Target, a Sel1 repeat family protein from Pseudomonas: MEAGVSLELAELLSGHSLRTWWRRLARGQARRLPGNDTRGRARLALSSLWPCLPDAQEPLDAALLLAADQGNAQAQVELGQWLVLAGRSRSALALWEAAAKQGHAGAMQLLAMHHLPLLPCRAVMWLARAAEAGDPIGQAQFLALFPKGSIGLTPLK

Starting binder, an 86-residue minibinder: MSKTEELFELLDELADYVDEGDKEKAERVEREIKELIREMAEELEEAAEEGGGEAPVDIDPEQFENPEALIAAAYIIIKAIKEMRQ

Predicted starting complex, target first:
Amino acid sequence: MEAGVSLELAELLSGHSLRTWWRRLARGQARRLPGNDTRGRARLALSSLWPCLPDAQEPLDAALLLAADQGNAQAQVELGQWLVLAGRSRSALALWEAAAKQGHAGAMQLLAMHHLPLLPCRAVMWLARAAEAGDPIGQAQFLALFPKGSIGLTPLK
Amino acid sequence: MSKTEELFELLDELADYVDEGDKEKAERVEREIKELIREMAEELEEAAEEGGGEAPVDIDPEQFENPEALIAAAYIIIKAIKEMRQ
């Protein structure tokens, strides 16, 4: 059975829009596999996506792509880290948001770290969510930014 | 929807409006967050009295100077409520 990926993942990895991918399929520049995936999405042949990946990156494991496309939160985190190294930080954020919506605290911490330089309110929001979800790194980073007593809360001991 | 979930949704809205630079909407959401924080603080006091103790924090949302501090305070309140229910 030939491996297929969603057009949504193809958009994130390639930088081609969904509209561009549909146009490429219509023109025979990309190949659609028979049927839909278990989520009802069109199946783009992985061989059609592969040449559109950033050229300067180390090889990416097809199994990681397929797991992330199927919603595996840890795979989405790892693929997002690969995308950062490939210079596609916006695409990485989208994958990390998908993982964070599933409760993945590591994804929340990564979102906090990437937003901090430009969007400090957004970063603190994700950091608070990571800490609430029990991420030890997120909890430590939260206390580094907001030491006990720094925000006007008074222990009643 | 629980007050904890409502608070997180308001924090998402606050982050959006601050990022967009929409000061009017950000200030409105800040007021909603502060109001919810006061309600949650009352719940902490009531629950602590049932357990024979005092609330673990003394919360004054009017002292928060910026959105980041308000978000941090919201997390501390959510954590206090979660710990008290254990």

The site combines a helical face of the target, including Cys121, Arg122, Met125, Arg129, Glu132 and Phe142, with a largely hydrophobic loop running through Phe146, Ile151 and Leu153. The binder meets it with helix 1, helix 3 and the loop before helix 3. All structures and binding effects here are computed, not measured. Each variant is compared with the reference, the best design up to that point.

## I71T

Q: Is I71T predicted to be harmful or helpful?

A: Helpful, apparently, so it enters the reference. In helix 3, Ile71 lies against the target's Cys121, Val124 and Met125. The smaller threonine keeps Val124 and Met125 but releases Cys121, which the binder's Leu14 now reaches. The binder's Phe8 gains Ala128, and its Asp12 trades a salt bridge with Arg129 for one with Arg122. Less bulk may let helix 1 settle closer.

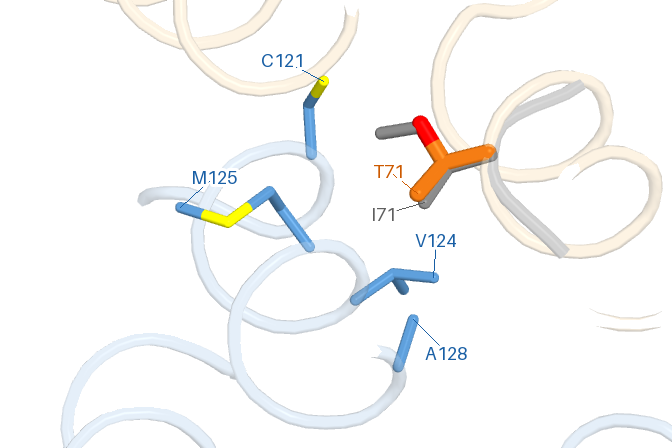
I71T near the target's Cys121, Val124 and Met125, with the old side chain gray, the new one orange and target residues blue. Here and below, any dashes link polar atoms that lie close in one sampled model; the text counts only contacts that most of the models share.

## V57F

Q: What is the expected impact of V57F on binding strength?

A: Predicted strength increases, and the swap stays. Val57, in the binder's loop, only grazes the target's Thr154 and Leu156. Phenylalanine rests on Leu153, taking over from the binder's Ile59, and its larger hydrophobic surface plausibly covers that leucine better. The binder's Gln63 also gains a hydrogen bond to the Gly152 backbone, while its Lys82 loses one to Glu132.

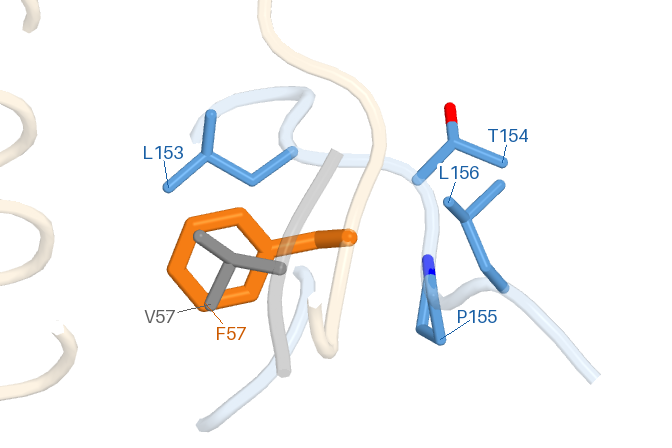
V57F beside the target's Leu153, Thr154, Pro155 and Leu156.

## D58E

Q: D58E: keep or toss, going by predicted binding?

A: Toss; modelled binding worsens. The binder's Asp58 makes a backbone-to-backbone hydrogen bond with the target's Thr154 and leans on Leu156. Glu58 loses both and merely brushes Leu153. The charge is unchanged, so the extra length may unsettle the pairing of the loops in this setting.

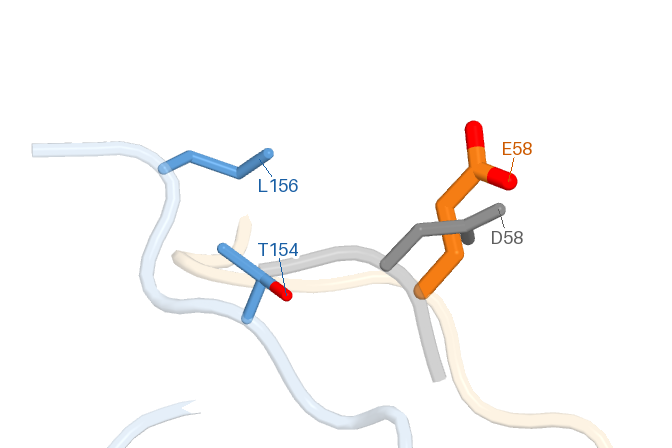
D58E with the target's Thr154 and Leu156.

## A72L

Q: Is it correct to say that A72L outperforms the reference in predicted binding?

A: Incorrect; it falls far short. Ala72, in helix 3, nestles against the target's Phe142, Phe146 and Ile151. With leucine, no reliable bound arrangement emerges. These neighbours are hydrophobic, but they probably leave room for little more than a methyl group.

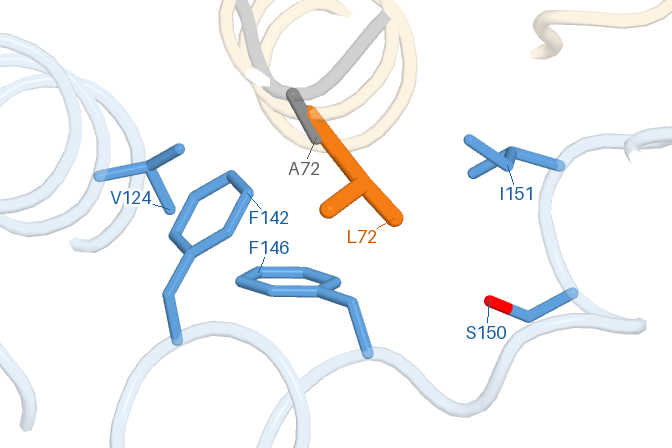
A72L among the target's Phe142, Phe146 and Ile151.

## Y75E

Q: Weaker or stronger in the model: the binder with Y75E?

A: Much weaker, as predicted. Tyr75 of helix 3 spreads across the target's Ala128, Ala131, Glu132 and Phe142. The glutamate variant cannot be placed with confidence. It gives up a broad ring and would put negative charge beside Glu132, and either could account for the loss.

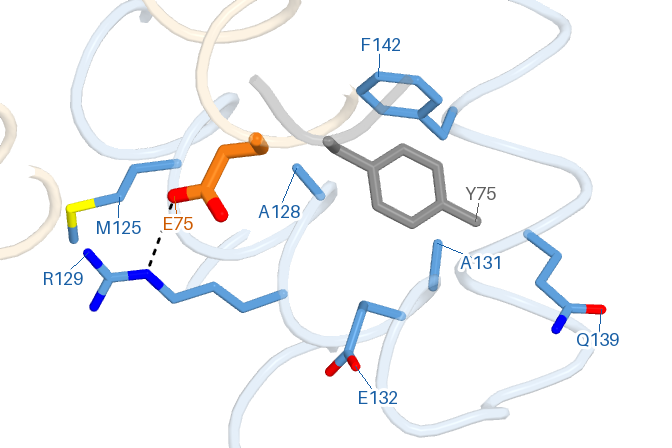
Y75E facing the target's Ala128, Ala131, Glu132 and Phe142.

## F8M

Q: Does F8M look harmful or helpful in the prediction?

A: Very harmful, apparently. Phe8, in helix 1, covers the target's Ala128, Arg129 and Glu132, and its backbone hydrogen-bonds to Arg129. Methionine leaves the binding position uncertain. It is also hydrophobic, which suggests that the ring's flat, rigid shape matters.

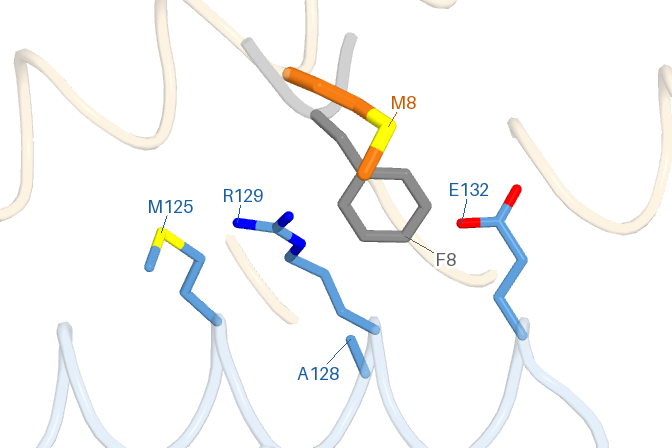
F8M next to the target's Ala128, Arg129 and Glu132.

## D19Q, D58L, Q63L and F64Q

Q: How do D19Q, D58L, Q63L and F64Q together affect computed binding strength?

A: Computed strength drops sharply, with no dependable complex. In the reference, Asp19 of helix 1 touches the target's Leu119 and forms a salt bridge with Arg122. In the binder's loop, Asp58 pairs with Thr154, Gln63 hydrogen-bonds to Gly152, and Phe64 covers Ile151 and Leu153. The swaps remove a charge, a hydrogen-bonding side chain and a hydrophobic ring, but the blame cannot be assigned to any one.

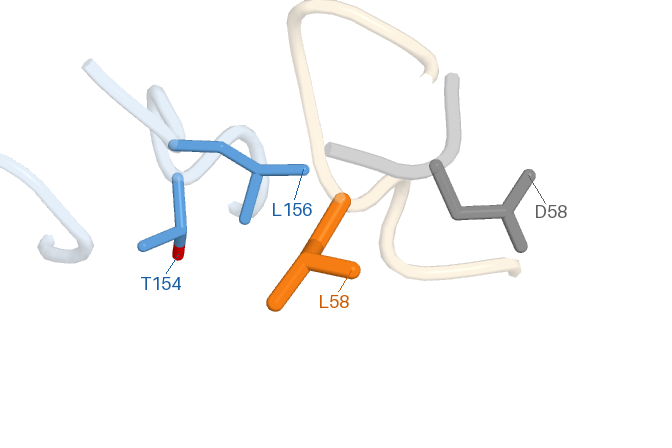
D58L with the target's Thr154 and Leu156.

## P67N, E68Q, A72L and I78L

Q: P67N, E68Q, A72L and I78L in combination: keep or toss?

A: Toss; predicted binding is far worse, and no trustworthy fit is found. All lie in helix 3. Pro67 contacts the target's Cys121, Glu68 sits against Pro120, Cys121 and Val124, and Ile78 skims Glu132. A72L, facing Phe142 and Phe146, is already a severe setback alone, so this variant says little about its companions.

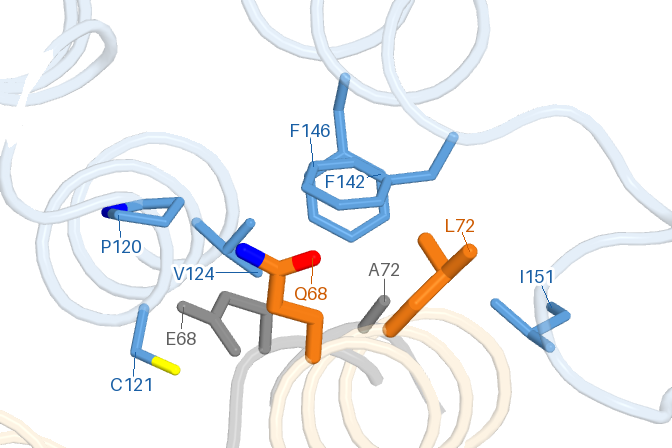
E68Q and A72L with the target's Pro120, Cys121, Val124, Phe142, Phe146 and Ile151.

## D12E

Q: Is the D12E variant expected to outperform the reference?

A: Yes; it does better in the prediction and becomes the reference. Asp12, in helix 1, touches the target's Met125 and forms a salt bridge with Arg122. Glutamate keeps Met125 and bridges to Arg129 instead, while the binder's Asp19 draws closer to Arg122. The longer acid may spread the binder's charges better between the arginines, outweighing the loss of Gln63's hydrogen bond to the target's Gly152.

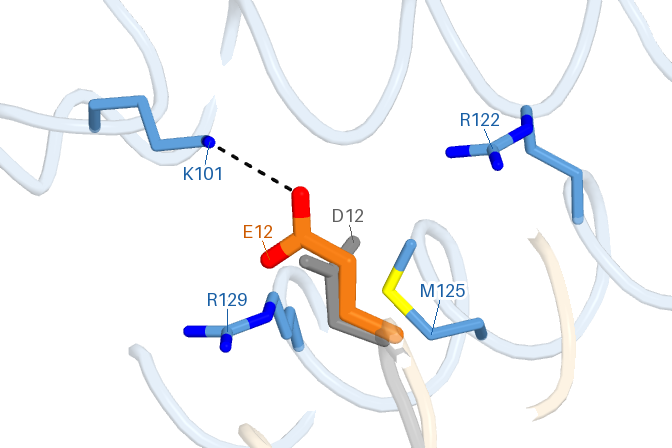
D12E near the target's Arg122, Met125 and Arg129.

## Q63K

Q: Weaker or stronger, as computed: the binder with Q63K?

A: Far weaker, by prediction. Here the binder's loop residue Gln63 only brushes the target's Gly152 and Leu153, and lysine is similarly loose beside Gly152 and Thr154. Elsewhere, the binder's Ala72 regains Ile151 and its Glu68 loses a hydrogen bond to the Cys121 backbone. These small shifts do not readily explain so large a drop.

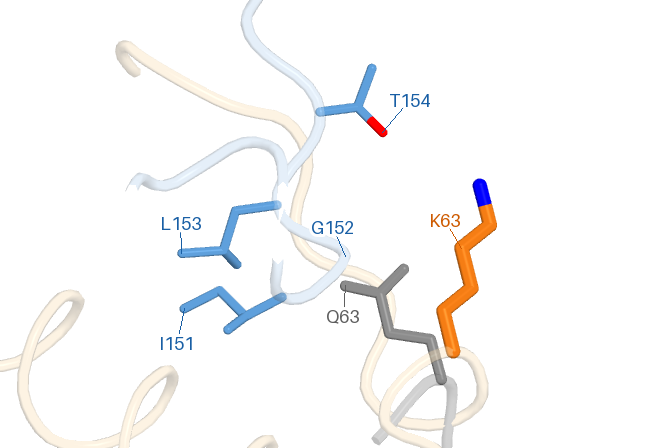
Q63K along the target's Ile151, Gly152, Leu153 and Thr154.

## T71L

Q: Is T71L harmful or helpful to modelled binding?

A: Strongly harmful, apparently. Thr71 fits against the target's Val124 and Met125, whereas leucine yields no convincing complex. Threonine and the original isoleucine both branch right next to the backbone. Leucine branches farther out and may crowd the target helix.

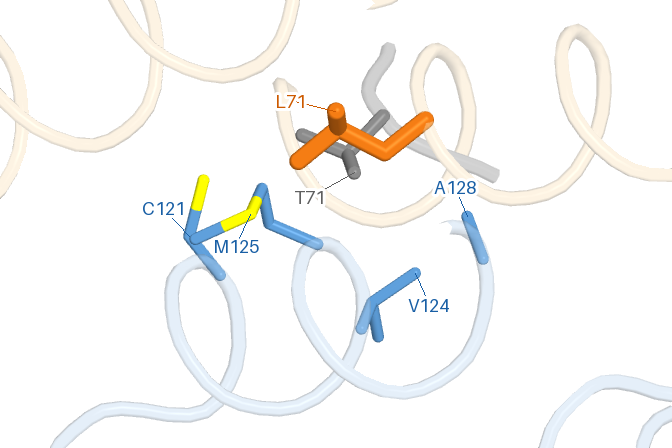
T71L opposite the target's Cys121, Val124, Met125 and Ala128.

## L11M, D58E, A69D and I77L

Q: What is the joint impact of L11M, D58E, A69D and I77L on predicted binding strength?

A: Predicted strength increases, and all four are carried forward. In helix 1, Met11 grazes the target's Met125, as leucine does, and also Ala128. In helix 3, Asp69 adds a faint touch of Phe146 to alanine's brush with Ile151, while position 77 has no lasting target contact either way.

In this reference Asp58 has slipped off the target's Thr154 and Leu156, and Glu58 restores both the backbone hydrogen bond and the Leu156 contact. The binder's Ile59 and Gln63 regain Leu153 and Gly152, its Phe64 moves from Leu153 to Ile151, and its Glu68 lets go of Cys121. Better loop pairing may explain the gain, but no single swap can take credit, particularly as D58E alone scores a loss in an earlier setting.

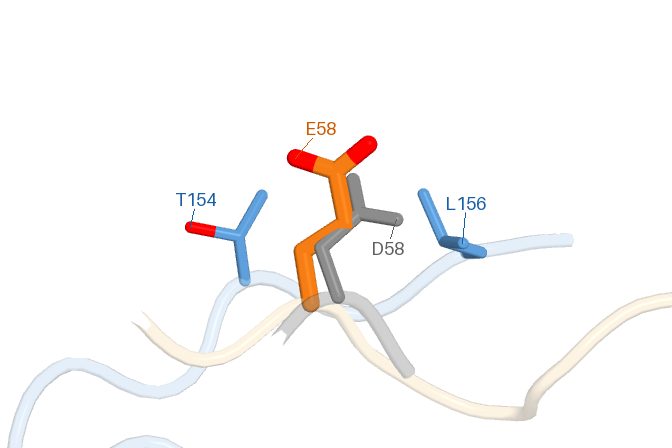
D58E with the target's Thr154 and Leu156.

## Q63K in the current reference

Q: Q63K on this background: keep or toss?

A: Either; predicted binding is about the same, and the reference keeps glutamine. Gln63 now hydrogen-bonds to the target's Gly152 backbone, which lysine only skims. That bond seems dispensable, and the contrast with the earlier Q63K variant suggests that the swap's effect depends on the surrounding sequence.

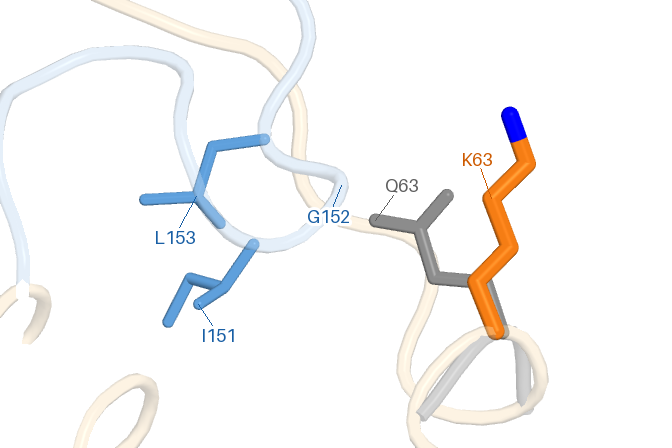
Q63K beside the target's Ile151, Gly152 and Leu153.

## A73S

Q: Is it correct that A73S beats the reference in computed binding?

A: Incorrect; it underperforms and is dropped. Ala73, in helix 3, lightly touches the target's Ile151, and serine grazes Leu153 too. The binder's Thr4 and Met11 gain contacts, but Phe8 loses its hydrogen bond to the target's Arg129, and Asp19 and Thr71 ease away from Arg122 and Val124. A hydroxyl may suit these hydrophobic neighbours poorly, and serine favors helices less than alanine.

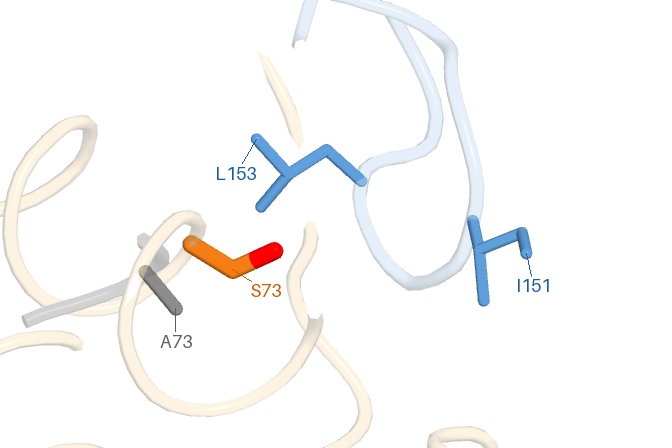
A73S near the target's Ile151 and Leu153.

## Y75R

Q: Weaker or stronger in prediction: the binder with Y75R?

A: Neither, so tyrosine stays. Arginine covers the same target residues, Ala128, Ala131, Glu132 and Phe142, and adds a salt bridge with Glu132. Its long chain and flat tip can apparently stand in for the ring, as glutamate cannot, though the bridge brings no net gain.

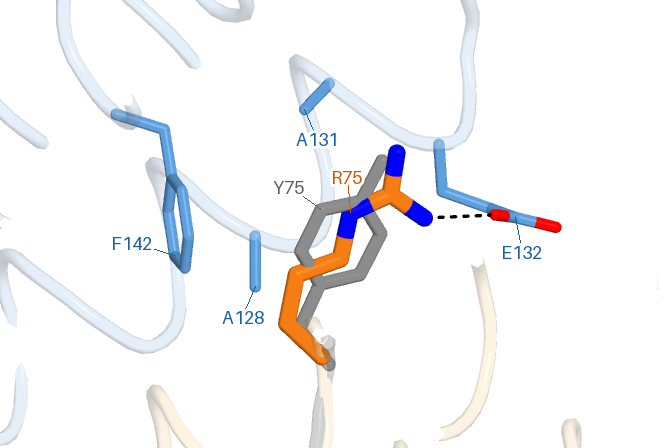
Y75R across the target's Ala128, Ala131, Glu132 and Phe142.

## A80S

Q: Is A80S expected to be harmful or helpful?

A: Neither, apparently, and alanine is retained. Position 80 of helix 3 makes no sustained target contact with either side chain, which probably explains the indifference.

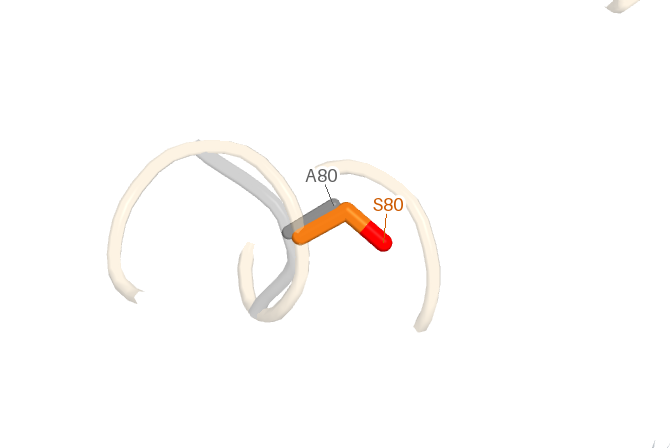
A80S, with no target residue close enough to be drawn.

## What the target wants

The best design carries L11M, D12E, V57F, D58E, A69D, I71T and I77L. It is predicted to bind far better than the start, with a confidently modelled interface.

Final binder: MSKTEELFELMEELADYVDEGDKEKAERVEREIKELIREMAEELEEAAEEGGGEAPFEIDPEQFENPEDLTAAAYILIKAIKEMRQ

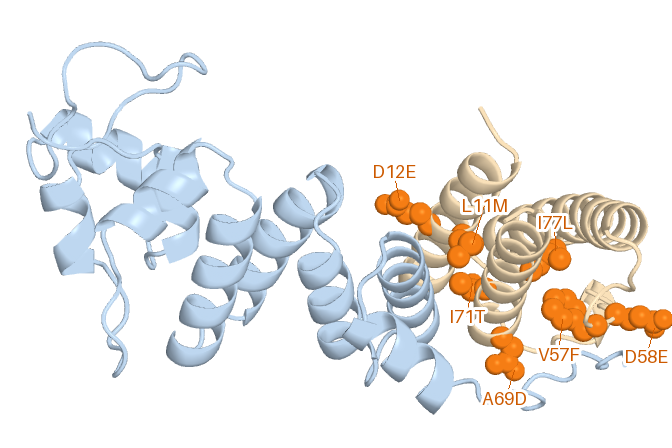
The whole final complex, with the target pale blue, the binder pale orange and side chains that differ from the start as orange spheres.

On helix 1, the predictions favor an aromatic Phe8 over the target's Ala128 and Arg129, and acids facing its arginines: Glu12 for Arg129, with Asp16 and Asp19 for Arg122. On helix 3, they favor compact residues at 71 and 72, threonine against Val124 and Met125 and alanine against Phe142 and Phe146. Position 75 suits a large side chain, tyrosine or arginine. In the binder's loop, they favor Phe57 on the target's Leu153 and backbone pairing between position 58 and Thr154.

The predictions argue against leucine at 71 or 72, methionine at 8, glutamate at 75 and serine at 73. Swaps at loop positions 58 and 63 depend on context and need checking in each new background.